Scientist: The target is a phage ABA sandwich domain-containing protein: MSLSDEIKAALEADSDLMDYLTGGIYNDVEEINRQNTPEAFDANGELEPCALIKLGTESKLRSGILNSVNTPITIYFYQRAGYNIIEPAMDLAYVDLNDKKIGSHVWNIEYDIAVHQQRDTALDCALGSLRFVAKRMREIEVAGS

The starting binder is an antibody Fv, numbered sequentially along each chain: VH: DVQLQESGPSLVKPSQTLSLTCSVTGDSVTSGYWSWIRKFPGNRLEYMGYVNSSGSTFYNPSLKSRISITRDTSKNQYYLDLNSVTTEDTATYYCANLHKRYWGQGTLVTVSA VL: DIVLTQSPATLSVTPGNSVSLSCRASQSSDNLLHWYQQKSHESPRLLIKFISERDSGIPSRFSGSGSGTDFTLSINSVETEDFGMYFCQQKFEGLTTFGGGTKLEIK

Predicted complex (target, then binder):
């Protein structure tokens, strides 16, 4: 399982968060749109509250631990209009991820920054985001192990 | 086009286990929250519980040790088992995914001798 | 446990008149208060989500309002297809709860 898959699974296990994010959580697409994420939209083609996980530029840890890295994680939250749904969702996602160990190779996920009350011009919708940094070991698949 | 269809017996004797199947077409039970909800005579609705994408469950505390919700991802189905039923369990049973607005048509289950 | 108390239990109205249906929660819930309609021989249908947002395809004569523990569904100029049961629904600490319902019937 990839790191973004593990983050997605951890968030989806929070039923309260998923009550807000009726359009779902996505991780393997470039952007939210009707072609690639049709389930983020209702029957009339209107955006449902949803989230997109993106990994950022990964950097090497300098602690002397081989294969250890810092991996930025940004979670974008979208709402058709207003912020009253994605703001509680961002609070829940913060609680779900901050200072957590996710999967077997993540030592800690640390909250970094939130960006509130923005707009996505392509979707013409409300936007917010949370950024975390995962301190982890890069997994190398070993045959027969 | 998504469809949820309940199936199972319409009559169950007291003390037996009520077992229902929800067959899902047009979407996958491996994603989201899949629920059972029942409507009693007199039109009261009761949320019974869910199974989610990881197979984790939540059960209404009023049903706690009597209820089990499971799924079979290869058949794209999920199930309700309600043990030790009484006449008070007579209701129309719905499978549903509330987030996606999916509801089955409902199936009436009568518990009587 | 959350108790959702809906009133009145039955509401008789002449088509064309406006009505308000009440839902009171025993504890406050953030924005997770929703309204459902269920007509005879049909499954429930979501009308209003997050207190005040109409779901897709719901006529503008339906509106929701409220805050804290007191919530209202309003139907402006009731039409004959609007008769049936109305439920509020809330979620608190993982448990989804429905109100006892209000029956809207022709006067």
């Amino acid at each position: 399982m990839s790191l973004s898959d593990e983050i997605k699974a951890a968030l989806e296990a929070d039923s309260d968060l998923m009550d807000y994010l009726t359009g779902g959580i996505y991780n393997d697409v470039e952007e939210i749109n009707r072609q690639n994420t049709p389930e983020a939209f209702d029957a009339n083609g209107e955006l449902e509250p949803c989230a997109l996980i993106k990994l950022g530029t990964e950097s090497k840890l300098r602690s002397g631990i081989l294969n250890s890295v810092n991996t930025p994680i940004t979670i974008y939250f979208y709402q058709r209009a207003g912020y009253n749904i994605i703001e509680p969702a961002m609070d829940l996602a913060y609680v779900d991820l901050n200072d957590k160990k996710i999967g077997s190779h993540v030592w800690n996920i640390e909250y970094d920054i939130a960006v509130h009350q923005q707009r996505d011009t392509a979707l013409d919708c409300a936007l917010g985001s949370l950024r975390f940094v995962a301190k982890r070991m890069r997994e190398i698949e070993v045959a027969g192990s | 086009d998504v469809q949820l269809q309940e199936s199972g017996p319409s009559l169950v004797k007291p003390s037996q286990t009520l077992s229902l199947t929800c067959s899902v077409t047009g979407d996958s039970v491996t994603s989201g929250y899949w629920s059972w909800i029942r409507k009693f005579p007199g039109n009261r609705l009761e949320y019974m519980g869910y199974v989610n994408s990881s197979g984790s469950t939540f059960y209404n505390p009023s049903l706690k040790s009597r209820i089990s919700i499971t799924r079979d991802t290869s058949k794209n189905q999920y199930y309700l088992d309600l043990n030790s039923v009484t006449t008070e369990d007579t209701a129309t049973y719905y499978c549903a995914n509330l987030h996606k607005r999916y509801w089955g048509q409902g199936t009436l289950v009568t518990v009587s001798a | 446990d959350i108790v959702l108390t809906q009133s009145p239990a039955t509401l008789s109205v002449t088509p064309g008149n406006s009505v308000s249906l009440s839902c009171r929660a025993s504890q406050s819930s953030d924005n997770l208060l929703h309204w459902y309609q269920q007509k005879s021989h049909e499954s429930p249908r979501l009308l209003i989500k997050f207190i005040s947002e109409r779901d897709s395809g719901i006529p503008s004569r339906f509106s929701g309002s409220g805050s804290g523990t007191d919530f209202t569904l309003s139907i402006n100029s009731v039409e004959t297809e609007d008769f049936g049961m109305y439920f509020c629904q809330q979620k608190f600490e993982g448990l989804t709860t429905f109100g006892g319902g209000t029956k809207l019937e022709i006067k």

How does it sit?

Colleague: All structures and outcomes here are computed predictions, not measurements. Heavy Y33, heavy H99 and light K91 gather around target S15, M18 and D19. Light L32 and F50 lie against target Y20, while heavy R101 and light K49 form salt bridges with target E48.

Scientist: The first trial is heavy S31->K with heavy R101->Y. What does it do to affinity?

Colleague: It raises predicted affinity. Heavy S31 has no stable contact, whereas lysine reaches target E39 for a salt bridge. Heavy Y101 trades the bridge to target E48 for packing on T22. Either mutation could be responsible, and both carry forward.

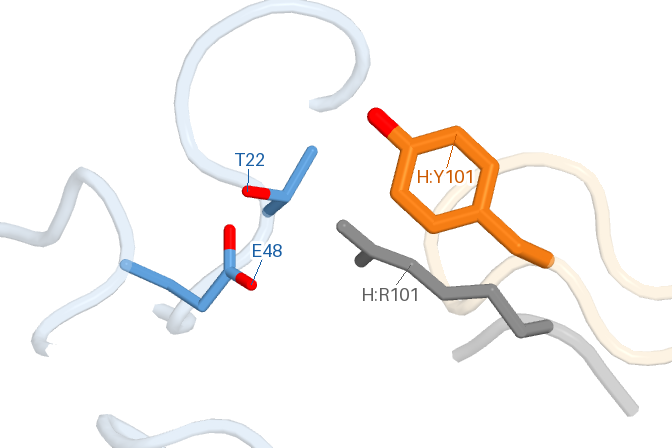
Heavy R101->Y near target T22 and E48, with the old side chain gray, the new one orange and target residues blue. Only one of the repeated predictions is pictured each time, with dashes for its possible hydrogen bonds; the text follows the consensus of the predictions, so the two can differ.

Scientist: Does light L32->M with light E53->P gain or lose affinity against the best design so far?

Colleague: It loses heavily in the prediction. Methionine touches target D19 and Y20 as leucine does, and proline gives up only a faint contact with I85. The contacts don't explain the drop, though proline might strain CDR-L2.

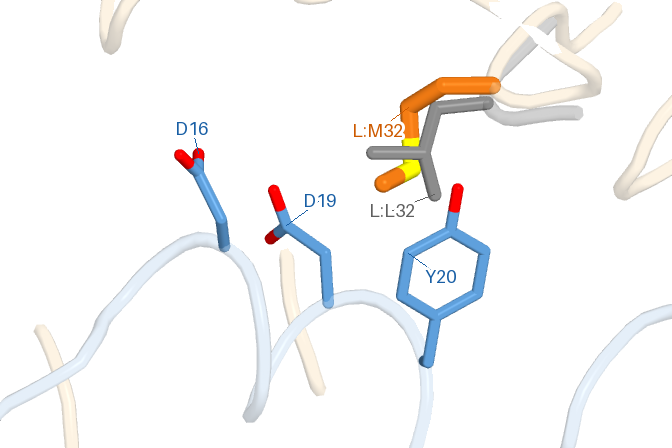
Light L32->M with target D16, D19 and Y20.

Scientist: Is heavy Y101->T with light F50->I a better binder?

Colleague: No, it's predicted to be much poorer. Heavy T101 loses target T22, and light I50 keeps I85 but loses Y20. Removing two rings probably leaves too little surface in contact.

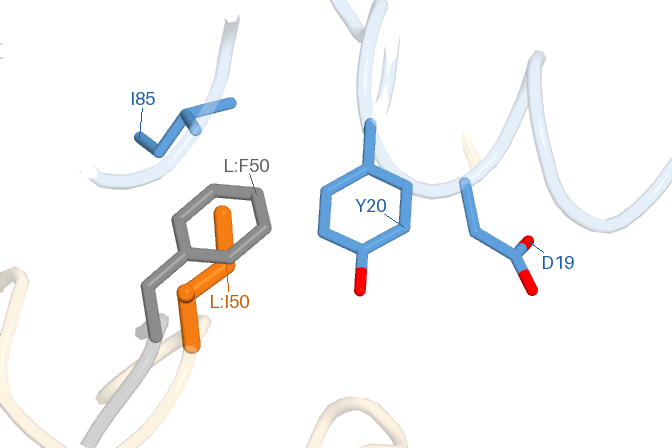
Light F50->I with target D19, Y20 and I85.

Scientist: How does light F50->Y with light G94->T stack up?

Colleague: Far behind in modelled binding. Tyrosine keeps target I85 but exchanges packing on Y20 for hydrogen bonds to the D19 and Y20 backbone. Threonine, like glycine, only grazes target D16. The lost packing may matter, or CDR-L3 may need glycine's flexibility.

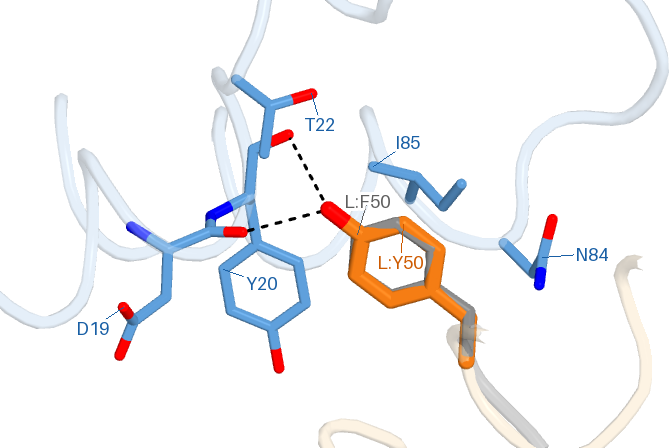
Light F50->Y with target D19, Y20, T22, N84 and I85.

Scientist: Does light L32->H with light F50->L bind more tightly?

Colleague: No, far less tightly by prediction. Both original residues rest on target Y20, but the variant has no reliable placement, so its contacts can't be read.

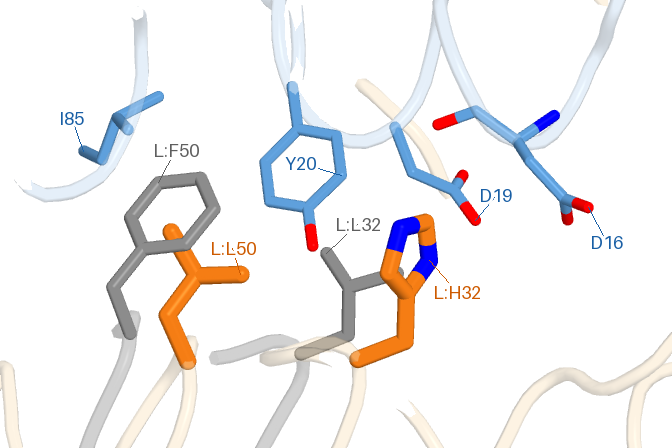
Light L32->H and F50->L with target D16, D19, Y20 and I85.

Scientist: Does light K91->Y push affinity up or down?

Colleague: Sharply down, as computed. The lysine hydrogen-bonds to target S15 and bridges both D16 and D19. With tyrosine, no dependable pose emerges. This mutation comes alone, suggesting that the acidic pair needs a positive partner.

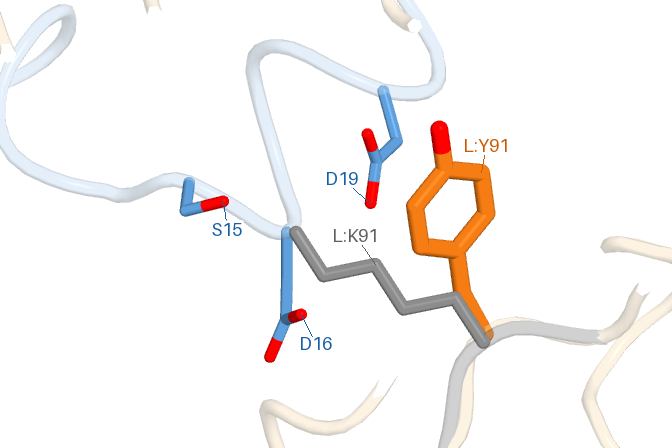
Light K91->Y laid onto the earlier design's pose, with target S15, D16 and D19.

Scientist: What do heavy Y33->R and light G94->E do to affinity?

Colleague: They greatly lower predicted affinity. Heavy Y33 hydrogen-bonds to the backbone of target E12, A13 and S15 and packs on S15 and M18. Arginine replaces all that with a bridge to D19, probably a poor trade. Light E94 gains a hydrogen bond to target S15 but brings negative charge near D16.

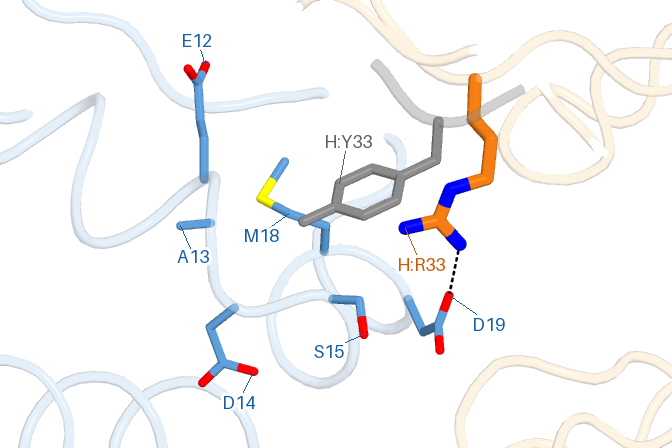
Heavy Y33->R with target E12, A13, D14, S15, M18 and D19.

Scientist: Does light N31->V gain or lose affinity?

Colleague: It gains predicted affinity and carries forward. Asparagine offers a hydrogen bond to the backbone of target N84, while valine nestles against Y20, N84 and I85. Light F50 also picks up target T22 and P49. Covering this largely nonpolar patch seems worth more than the hydrogen bond.

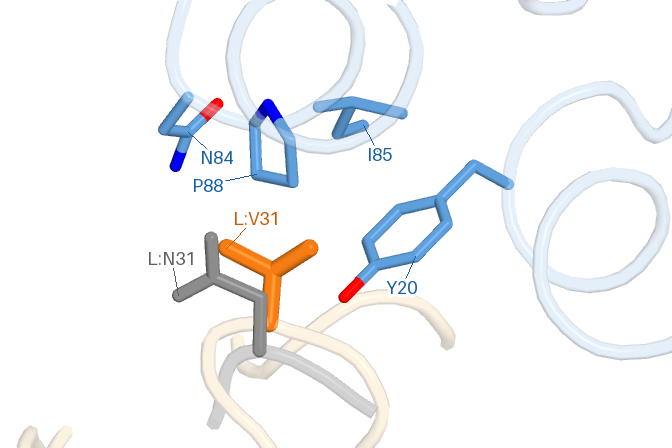
Light N31->V with target Y20, N84, I85 and P88.

Scientist: Is heavy H99->Q with light D30->R a better binder than the best design so far?

Colleague: Yes, it's predicted to be better, and both mutations stay. Glutamine preserves histidine's packing on target M18 and D19 and its hydrogen bond to D19. Light D30 hardly meets the target, whereas arginine lies against P88 and bridges D91. That charge reversal is the likelier cause, though it isn't tested alone.

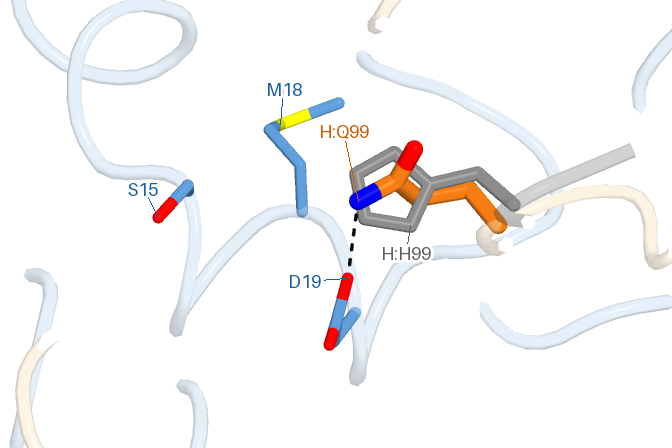
Heavy H99->Q with target S15, M18 and D19.

Scientist: How does light L32->D with light K49->N stack up?

Colleague: Far behind in predicted binding. Asparagine loses the bridge to target E48. Aspartate hydrogen-bonds to target Y20 but no longer packs on D19, and light V31 slips off Y20. Adding an acid and removing a base likely suits this acidic surface badly.

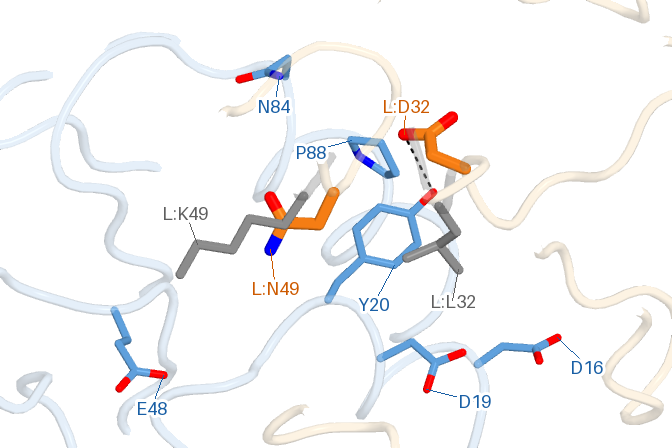
Light L32->D and K49->N with target D16, D19, Y20, E48, N84 and P88.

Scientist: Does light F50->T bind more tightly?

Colleague: No, it's modelled as binding less tightly. Threonine retains target I85 but loses Y20. With just one mutation, this is cleaner evidence that phenylalanine's packing on Y20 helps, and the isoleucine and tyrosine variants lose that contact too.

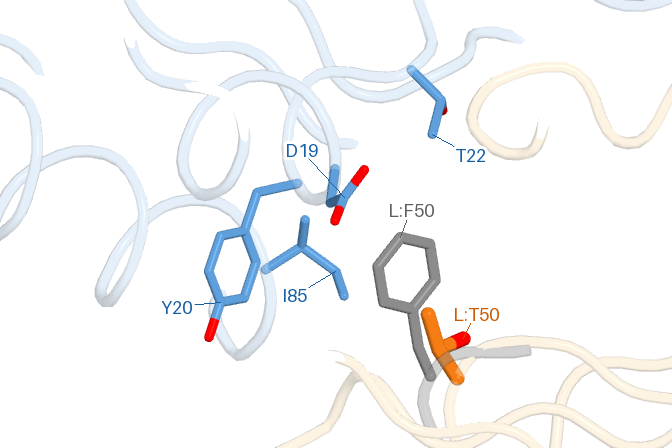
Light F50->T with target D19, Y20, T22 and I85.

Scientist: Do heavy Y33->W and light L32->F push affinity up or down?

Colleague: Well down, the prediction says. Tryptophan keeps target S15 but loses M18 and tyrosine's backbone hydrogen bonds. Phenylalanine keeps target Y20 and shifts from D19 to P88, which light R30 leaves. The bulkier residues may unseat their neighbours.

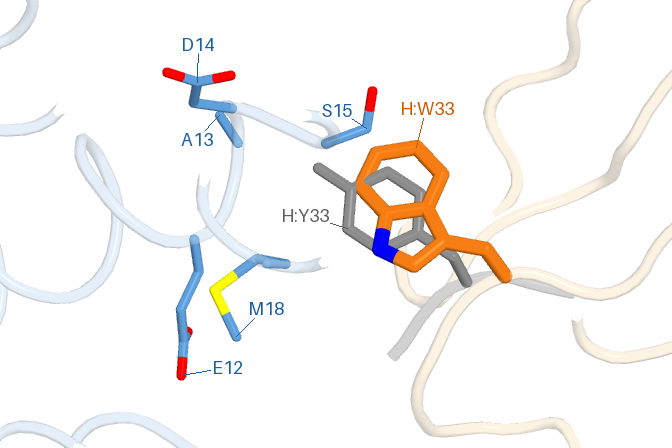
Heavy Y33->W with target E12, A13, D14, S15 and M18.

Scientist: What do heavy Q99->H and light R30->L do to affinity?

Colleague: They lower predicted affinity. The restored histidine makes the same contacts as glutamine. Leucine still touches target P88 but cannot bridge D91, and light E93 loses its backbone hydrogen bond to target D16. This again suggests that arginine's charge helps, without isolating it.

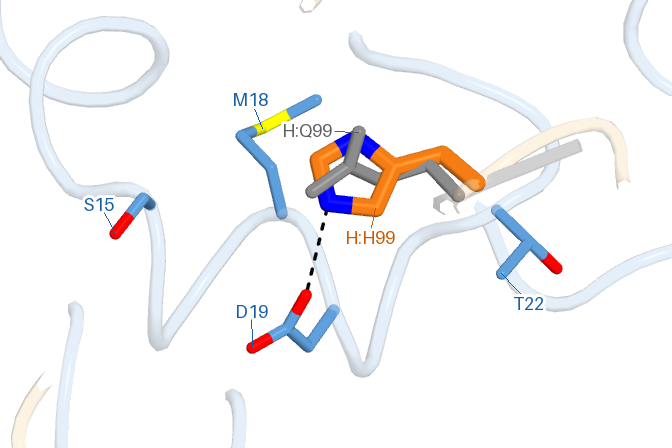
Heavy Q99->H with target S15, M18, D19 and T22.

Scientist: Does light K49->Y gain or lose affinity?

Colleague: It loses a great deal of predicted affinity. This framework lysine bridges target E48, while tyrosine finds no lasting contact. Light R30 also loses target P88 and D91, and light V31 loses Y20, so the bridge may help hold the whole light chain in position.

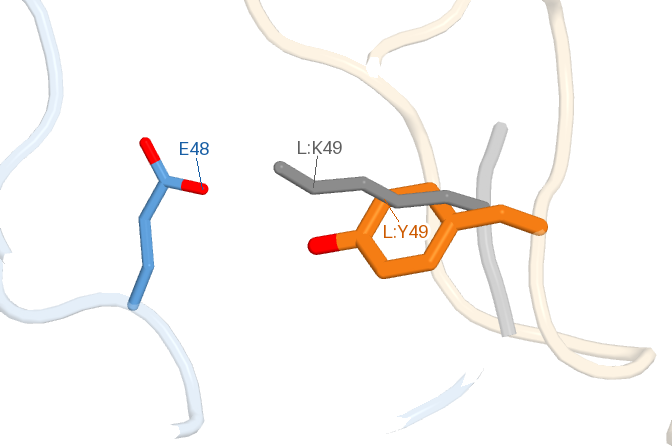
Light K49->Y with target E48.

Scientist: Is heavy Y33->S with light L32->V a better binder?

Colleague: No, it's predicted to be poorer. Serine hydrogen-bonds to target S15 but loses the ring's packing, and valine keeps Y20 without D19. Heavy N52, S53 and Q99 take up hydrogen bonds to the target backbone, perhaps partly compensating.

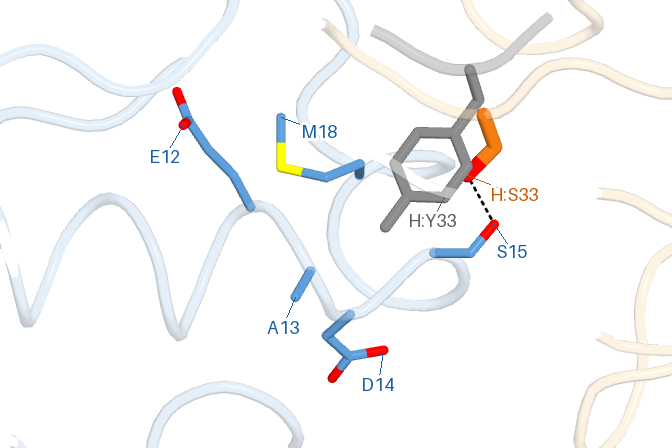
Heavy Y33->S with target E12, A13, D14, S15 and M18.

Scientist: Which design comes out best overall?

Colleague: The one carrying heavy S31->K, H99->Q and R101->Y with light D30->R and N31->V. It's predicted to bind far better than the start, with a confidently modelled interface: VH: DVQLQESGPSLVKPSQTLSLTCSVTGDSVTKGYWSWIRKFPGNRLEYMGYVNSSGSTFYNPSLKSRISITRDTSKNQYYLDLNSVTTEDTATYYCANLQKYYWGQGTLVTVSA VL: DIVLTQSPATLSVTPGNSVSLSCRASQSSRVLLHWYQQKSHESPRLLIKFISERDSGIPSRFSGSGSGTDFTLSINSVETEDFGMYFCQQKFEGLTTFGGGTKLEIK

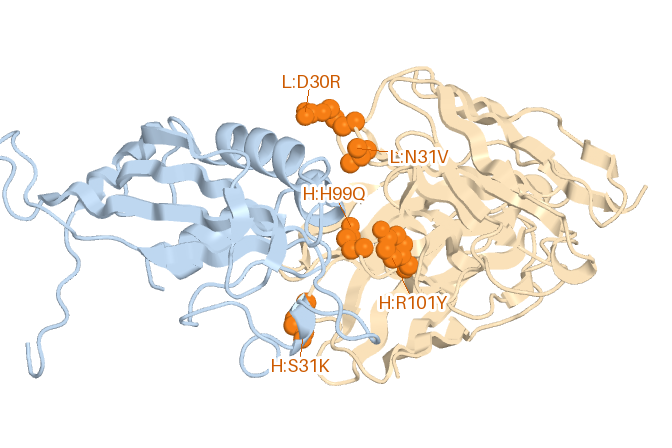
The final complex, with the target pale blue, the binder pale orange and side chains that differ from the start as orange spheres.

Scientist: So what does this target want from a binder?

Colleague: The predictions favor positive charges facing its acids, around a snug nonpolar centre. Light K91 at target D16 and D19 and light K49 at E48 have the clearest support. Light R30 at target D91 and heavy K31 at E39 fit that pattern, though each arrives with another mutation.

Target Y20 and I85 favor nonpolar packing from light V31 and F50, with light L32 covering D19 and Y20. Heavy Y33 supplies a ring for target S15 and M18 and a hydroxyl for the nearby backbone. Heavy position 99 meets target M18 and D19 with either glutamine or histidine.

The predictions argue against removing those light-chain lysines or trading packing on target Y20 for polar contacts. Every variant replacing heavy Y33 or light L32 also falls behind, although always with a second mutation sharing the blame.